# Tuning a minibinder against an N-acetyltransferase domain

The target was an N-acetyltransferase domain-containing protein from Eubacteriales. Its binding site spanned a loop carrying F30, R31 and S32, a helix carrying E39 and W43, and strands and loops bearing charged residues such as E74, K117 and E141.

Target sequence: MSIKFRIATERDCDLMFKWVNDEKVRANAFRSKVIRYDEHKEWFKKKIASDTTKIFIASRNNEDIGQIRIDIEERIGTIDYSIAKCYRGKGYGVELLTGITRLIKEYKIPVVKLVGKVKYANTASKKAFIKAGYTEERKEEFIEFSKQT

The starting design, a 67-residue minibinder, met this site with its second and third helices and its C-terminal tail.

Starting sequence: NAEAEREIRSLLARYEAASQSDSAGSRAERRRLKERIQRIILRHDEVGIDFERAYFAIGGPPNFASV

This is the structural model for those sequences.
């Protein structure tokens, strides 16, 4: 089996900090400024304790390869995901975006729609959402991808 | 940009106020305010305490989806 998912815990704080500050991850975010550790630590503590956020760590062959997060609001799940630098270009983004639908059922996550927002320049993520079967809608500042669940 | 900072400060205050209620109207208002704050942050990408507060209040790091 190629990819396994686990729920993030407080133990994953430093791992997530490393991934969130990757140069490409920052460039693709809607706020590209480097994240300070004290900001991240406070944010992460709130997120792992939240009933409206689910954070999953993806692994393959006992190696952590990326993360996918859903922020839940009004039964709509907004996706954030990233692949660790050394695992990019291998189709794992598509696997995360596909796999989250199964996780919603397994963990009884109360969403009827998944949404991802992508900068126009982020060609890799745009391709991954299309390949994972999401529907594209072009907005003025970004592309919105959605999928009914 | 002082105008953008003033606008985001105002929007954040309204966002936090709408978060005090659980009515359908308050949830819709919160969603609308969040989207507007996101657009301002995306357009300006500035440093400043008001932008930092707003970014973390509406979801924080990350992100749009990544590679």
């Amino acid at each position: 089996m190629s990819i396994k998912f686990r729920i993030a815990t407080e133990r994953d704080c430093d791992l997530m900090f490393k991934w969130v500050n990757d140069e490409k991850v920052r460039a693709n975010a809607f706020r590209s400024k480097v994240i300070r550790y004290d900001e991240h630590k406070e944010w992460f503590k709130k997120k792992i304790a939240s009933d409206t956020t689910k954070i999953f760590i993806a692994s393959r062959n006992n190696e952590d390869i990326g993360q996918i997060r859903i922020d839940i609001e009004e039964r709509i799940g907004t996706i954030d995901y990233s692949i660790a630098k050394c695992y990019r270009g291998k189709g794992y983004g598509v696997e995360l975006l596909t796999g989250i639908t199964r996780l919603i059922k397994e963990y009884k996550i109360p969403v009827v729609k998944l949404v991802g927002k992508v900068k126009y320049a982020n060609t890799a993520s745009k391709k991954a959402f299309i390949k994972a079967g999401y529907t594209e809608e072009r907005k003025e500042e970004f592309i919105e991808f959605s999928k009914q669940t | 940009n002082a105008e953008a900072e003033r606008e985001i400060r105002s929007l954040l205050a309204r966002y936090e106020a709408a978060s005090q209620s659980d009515s359908a109207g308050s949830r819709a208002e919160r969603r609308r305010l969040k989207e507007r704050i996101q657009r301002i942050i995306l357009r300006h990408d500035e440093v400043g305490i008001d932008f930092e507060r707003a970014y973390f209040a509406i979801g924080g790091p990350p992100n749009f989806a990544s590679v």

All structures and binding effects here are computed predictions that experiments would have to confirm. Each mutant was made from, and compared with, the best design so far, called the parent.

## 1. R27→K

R27→K performed on a par with the parent in silico and was not kept. On the binder's second helix, R27 had formed a salt bridge with target E74. Lysine still touched E74 but lost the bridge, suggesting that this pairing was dispensable.

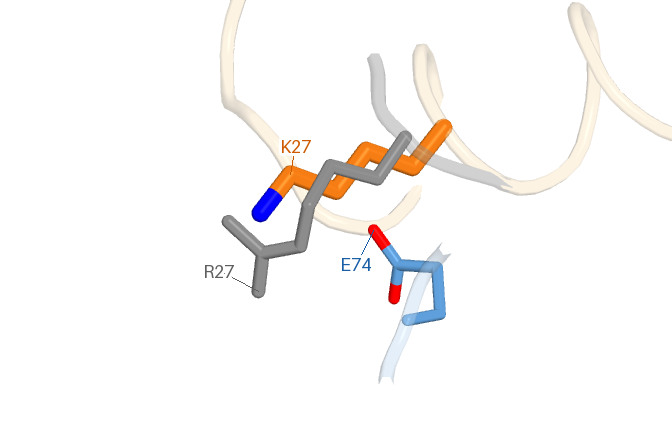
R27→K beside target E74, with the old side chain gray, the new one orange and target residues blue. Throughout, dashed lines are the polar contacts of just the one model drawn; the text counts only contacts that most of the models share.

## 2. F64→A

F64→A outperformed the parent in silico and replaced it. In the binder's tail, F64 had rested against target K117 and V118, whereas A64 made a backbone hydrogen bond to target D80. Binder L42 also reached target K119 and F142, and binder N63 met target F30. Removing the bulky ring may have let the binder settle differently.

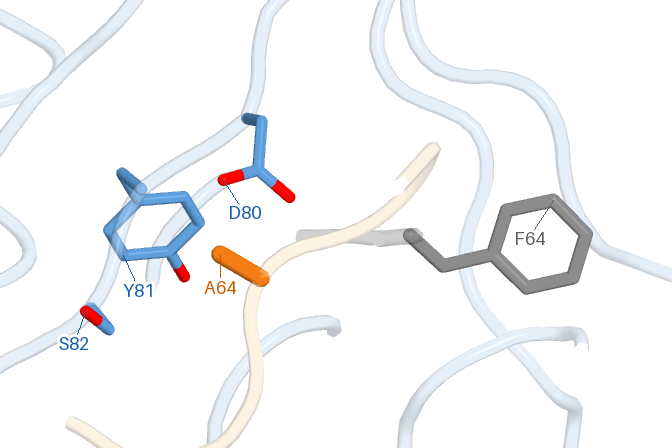
F64→A near target D80, Y81 and S82, with the old binder laid onto the new pose.

## 3. E52→R + Y55→E

The mutant E52→R + Y55→E underperformed badly in silico and was dropped. On the binder's third helix, E52 had formed a salt bridge with target R36 while lying near the like-charged target E39. Binder Y55 had hydrogen-bonded to target R26 and leaned on target R31. The mutant could not be placed reliably, and neither edit could be blamed individually.

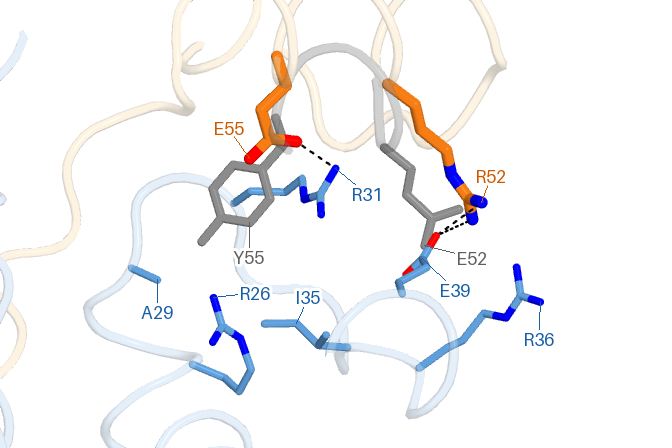
E52→R + Y55→E near target R26, R31, R36 and E39.

## 4. R39→V + E46→A + Y55→E + P62→G

Together, R39→V + E46→A + Y55→E + P62→G outperformed the parent in silico, and all were carried forward. Binder V39 kept the second helix's contact with target E141, while A46 lost a backbone hydrogen bond to target R31. Binder E55 added a salt bridge to that arginine, which tyrosine could not make. In the tail, G62 gave up proline's contact with target F30 and only grazed target R69 and D80.

Binder E35 also gained salt bridges to target K117 and K139. Better charge pairing may have outweighed the lost contacts, though no single edit could be credited.

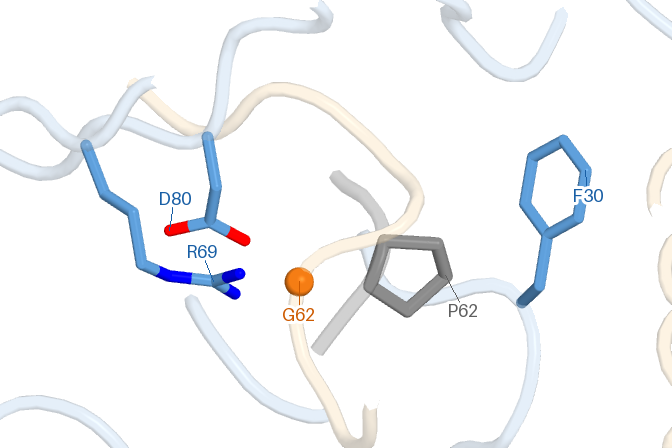
P62→G with target F30, R69 and D80.

## 5. K34→N + R43→Y + F51→P + A65→V

With K34→N + R43→Y + F51→P + A65→V, the design underperformed severely in silico and was discarded. Binder K34 had formed a salt bridge with target E73, while binder R43 and F51 had only brushed target E141 and R31, respectively. In the tail, A65 had touched target Y81 and made a backbone hydrogen bond to target N122. No dependable pose emerged. Lost charge, a proline just before the third helix or crowding in the tail could each have contributed.

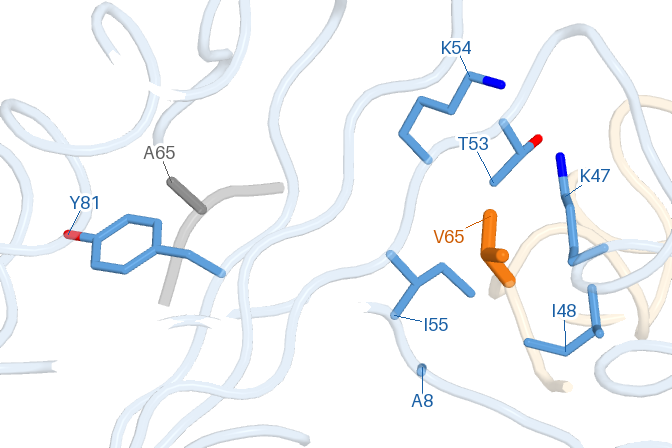
A65→V with target residues including K54, I55 and Y81, the mutant laid onto the parent's pose.

## 6. Q38→M + E52→D

Q38→M + E52→D underperformed in silico, so the parent stayed. On the binder's second helix, Q38 had touched target F30 and hydrogen-bonded to target K117. Methionine touched both but could not offer the same polar bond, and binder E35 also lost its bridge to K117. The shorter binder D52 kept a salt bridge to target R31 but traded target R36 for K33. Weaker pairing with K117 was one possible cause.

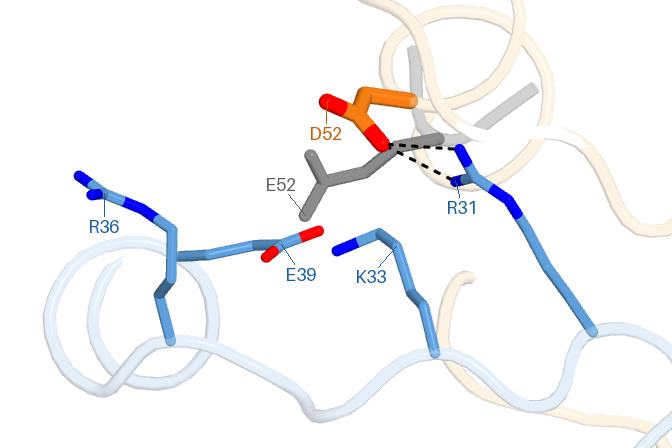
E52→D among target R31, K33, R36 and E39.

## 7. Q38→K + F56→M

The pair Q38→K + F56→M underperformed the parent in silico and was set aside. Binder K38 replaced the hydrogen bond to target K117 with a like charge beside it. On the third helix, M56 kept phenylalanine's contacts with target E39 and W43 and added target E42, but offered no flat ring. Salt bridges from binder E35 to target K139 and binder D50 to target R31 also disappeared. Repulsion, poorer packing or both may have mattered.

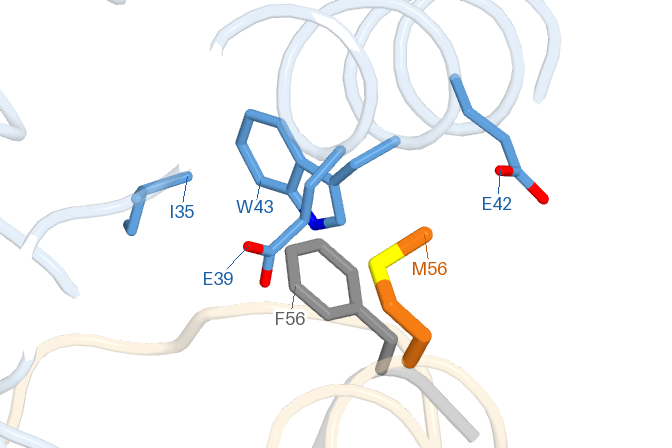
F56→M near target I35, E39, E42 and W43.

## 8. F56→M + G59→A

In silico, F56→M + G59→A underperformed and was not retained. Binder M56 touched target W43 but no longer E39. In the following loop, the backbone of binder G59 had hydrogen-bonded to target W43 and K47, whereas alanine made only faint contact. Glycine allows backbone angles that alanine disfavors, which might explain those lost bonds, but its effect was not separated from that of losing the ring.

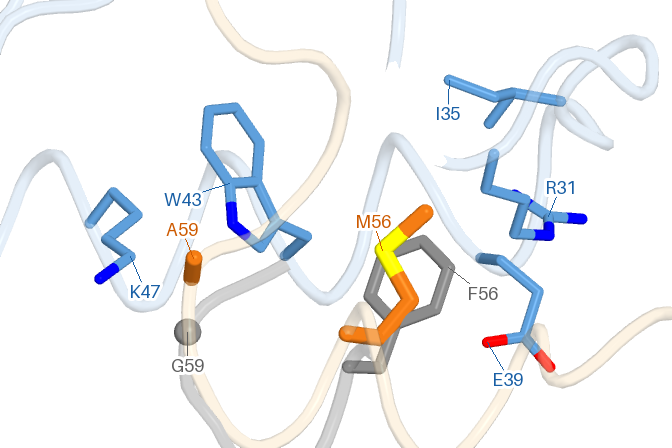
F56→M + G59→A near target E39, W43 and K47.

## 9. E35→D + D45→E

E35→D + D45→E underperformed by a wide margin in silico, leaving the parent in place. On the second helix, binder E35 had paired with target K117 and K139 and touched F142. Binder D45 had hydrogen-bonded to both the backbone and side chain of target S32. The mutant's position on the target was uncertain. Since both edits preserved charge, side-chain length probably mattered at one or both positions.

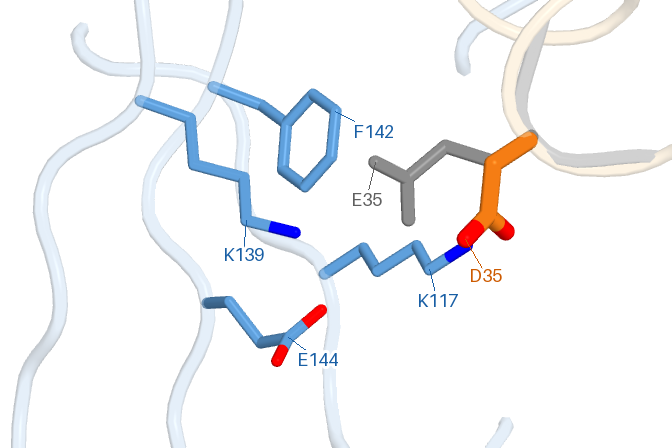
E35→D near target K117, K139, F142 and E144, with the mutant laid onto the parent's pose.

## 10. E52→R

On its own, E52→R underperformed sharply in silico and was not adopted. In this parent, binder E52 formed salt bridges with target R31 and R36, despite the nearby target E39. Reversing its charge left no trustworthy pose, plausibly because this particular arrangement relied on those bridges.

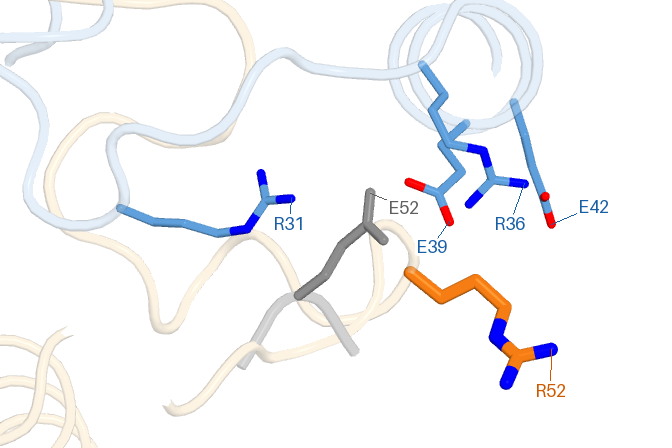
E52→R near target R31, R36, E39 and E42, with the mutant laid onto the parent's pose.

## 11. I8→M + L42→I

I8→M + L42→I outperformed in silico and became the parent. Binder position 8, on the first helix, stayed clear of the target. On the second helix, I42 kept leucine's contacts with target F30, K119 and E141 and added F142, suggesting a good fit for its branched shape, though the edits were not tested apart.

Elsewhere, binder R30 gained a salt bridge to target E73 and binder I41 met target F30, while binder F56 and G59 lost their hold on target W43. Binder E35 lost its bridge to target K117, and binder E52 no longer bridged to either target arginine.

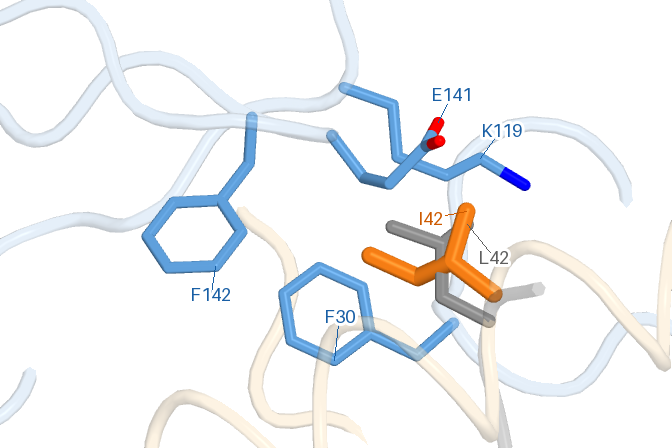
L42→I among target F30, K119, E141 and F142.

## 12. I42→V + E52→R

The combination I42→V + E52→R roughly matched the parent in silico and was not kept. The smaller binder V42 lost target F142. Binder R52 formed a salt bridge with target E39, although it lay close to the positive target R31 and R36. The reversal may have been tolerated because this parent's E52 had no salt bridges to lose.

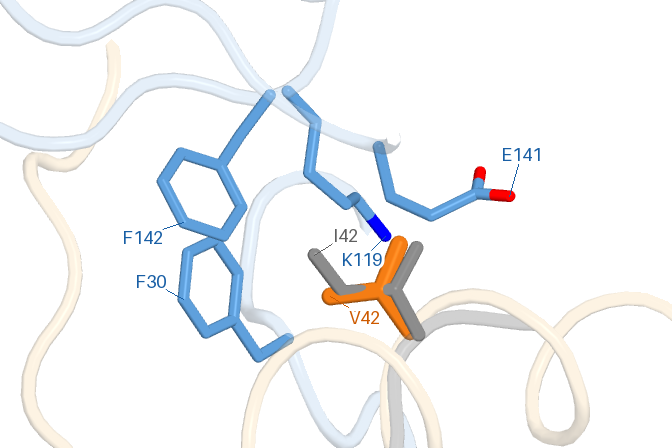
I42→V with target F30, K119, E141 and F142.

## 13. Q20→R + I42→V

Q20→R + I42→V came out about level in silico, and the parent was unchanged. Binder position 20, on the first helix, made no lasting target contact with either side chain. Binder V42 again lost target F142, which binder V39 now touched, perhaps compensating for the shorter residue.

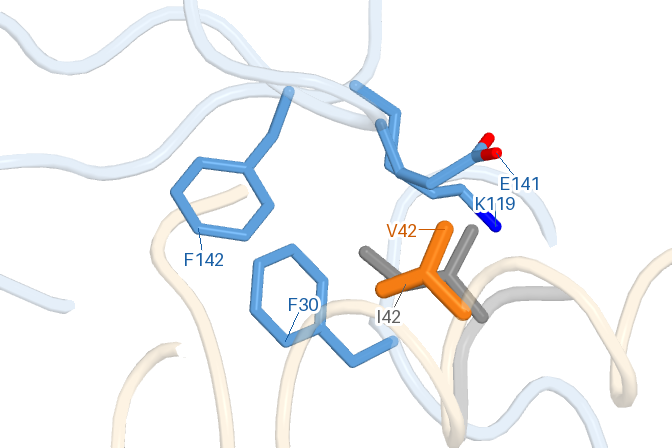
I42→V beside target F30, K119, E141 and F142.

## 14. Y15→L + S66→G

The mutant Y15→L + S66→G underperformed in silico and was abandoned. Binder position 15, on the first helix, did not engage the target. In the tail, G66 kept serine's backbone hydrogen bond with target Y81 but lost contact with target V25 and S82. Binder A65 also came away from Y81. A looser tail could explain the result, as could an effect of L15 on the binder's fold.

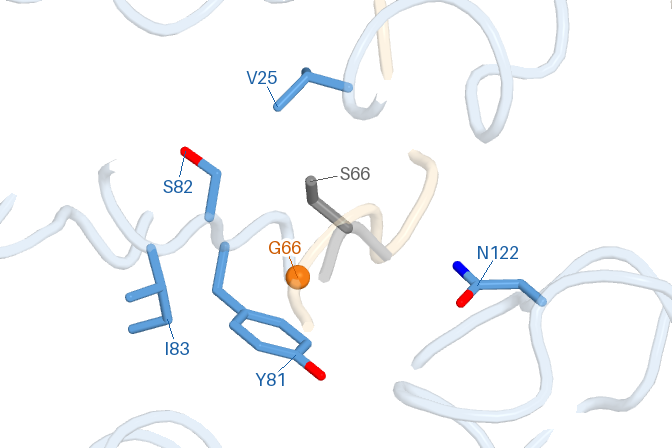
S66→G near target V25, Y81 and S82.

## 15. I40→L + E52→R

I40→L + E52→R outperformed the parent in silico, and both edits were kept. Binder position 40, on the second helix, had no stable target contact before or after. Binder R52 still lay against target R31 but turned a like-charge encounter with target E39 into a salt bridge. Binder F56 and G59 regained target W43, and binder V67 made a backbone hydrogen bond with target G89. The reversal that had cost so much earlier thus appeared to depend on its surroundings, and L40 may have helped indirectly.

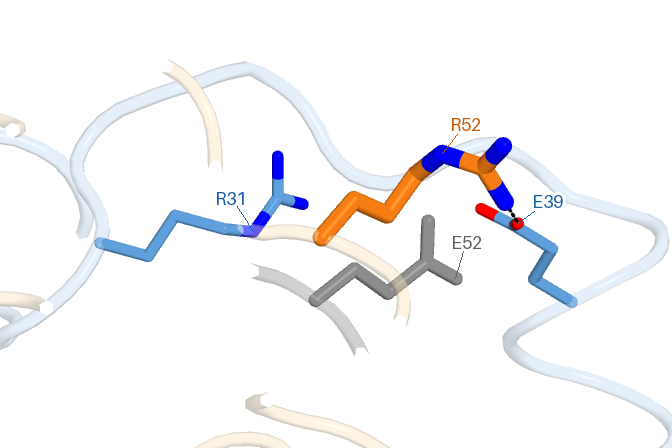
E52→R beside target R31 and E39.

## 16. V47→E + F56→W

In silico, V47→E + F56→W outperformed the parent and took its place. Binder position 47, on the second helix, made no persistent target contact in either form. Binder W56 kept contact with target E39 and W43, reached I35 and hydrogen-bonded to E39, while binder P61 lost contact with W43. Tryptophan's larger ring and its NH donor plausibly suited this partly nonpolar, partly acidic patch, though E47 may also have contributed.

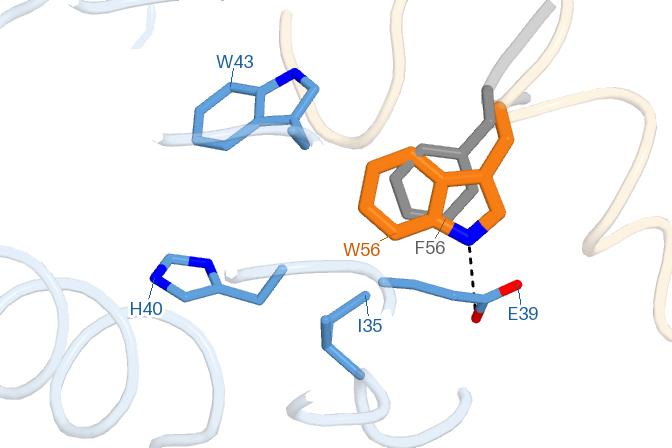
F56→W among target I35, E39, H40 and W43.

## What the target wants from a binder

Mutant 16 was the best design overall and far outperformed the start in silico, with a confidently modelled interface. It carried I8→M + R39→V + I40→L + L42→I + E46→A + V47→E + E52→R + Y55→E + F56→W + P62→G + F64→A.

Final sequence: NAEAEREMRSLLARYEAASQSDSAGSRAERRRLKERIQVLIIRHDAEGIDFRRAEWAIGGPGNAASV

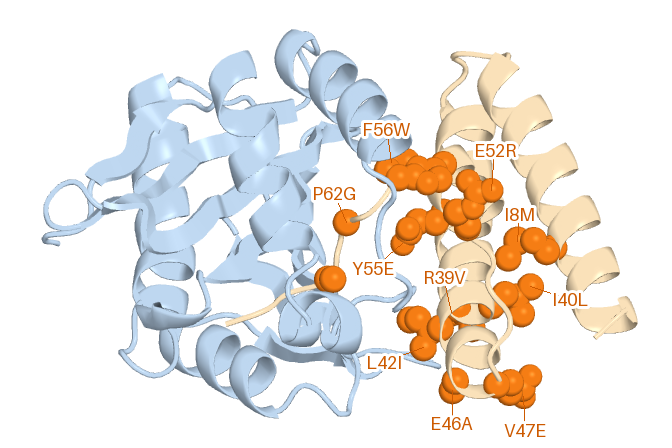
The final complex, with the target pale blue, the binder pale orange and side chains that differ from the start as orange spheres.

On the binder's second helix, the predictions favored a branched nonpolar residue at 42 against target F30, K119 and F142, with isoleucine retained and valine tolerated. Around it, they favored keeping E35 for target K117 and K139, Q38 as a neutral hydrogen-bond partner for K117, and D45 for target S32. Binder arginines faced the target's acidic E73, E74, E140 and E141, although lysine served about as well at 27.

On the third helix, the favored designs placed glutamate at 55 against target R31 and a large aromatic at 56 against target I35, E39 and W43. Position 52 faced mixed charges, and arginine was favored there only in a later background where it paired with target E39. In the tail, the predictions favored alanine over phenylalanine at 64, and keeping G59 and S66.

They argued against methionine or lysine at 38, methionine at 56, and changing the lengths of the acids at 35 and 45 together. Those edits were all tested in combinations, so the evidence against any one of them remained tentative.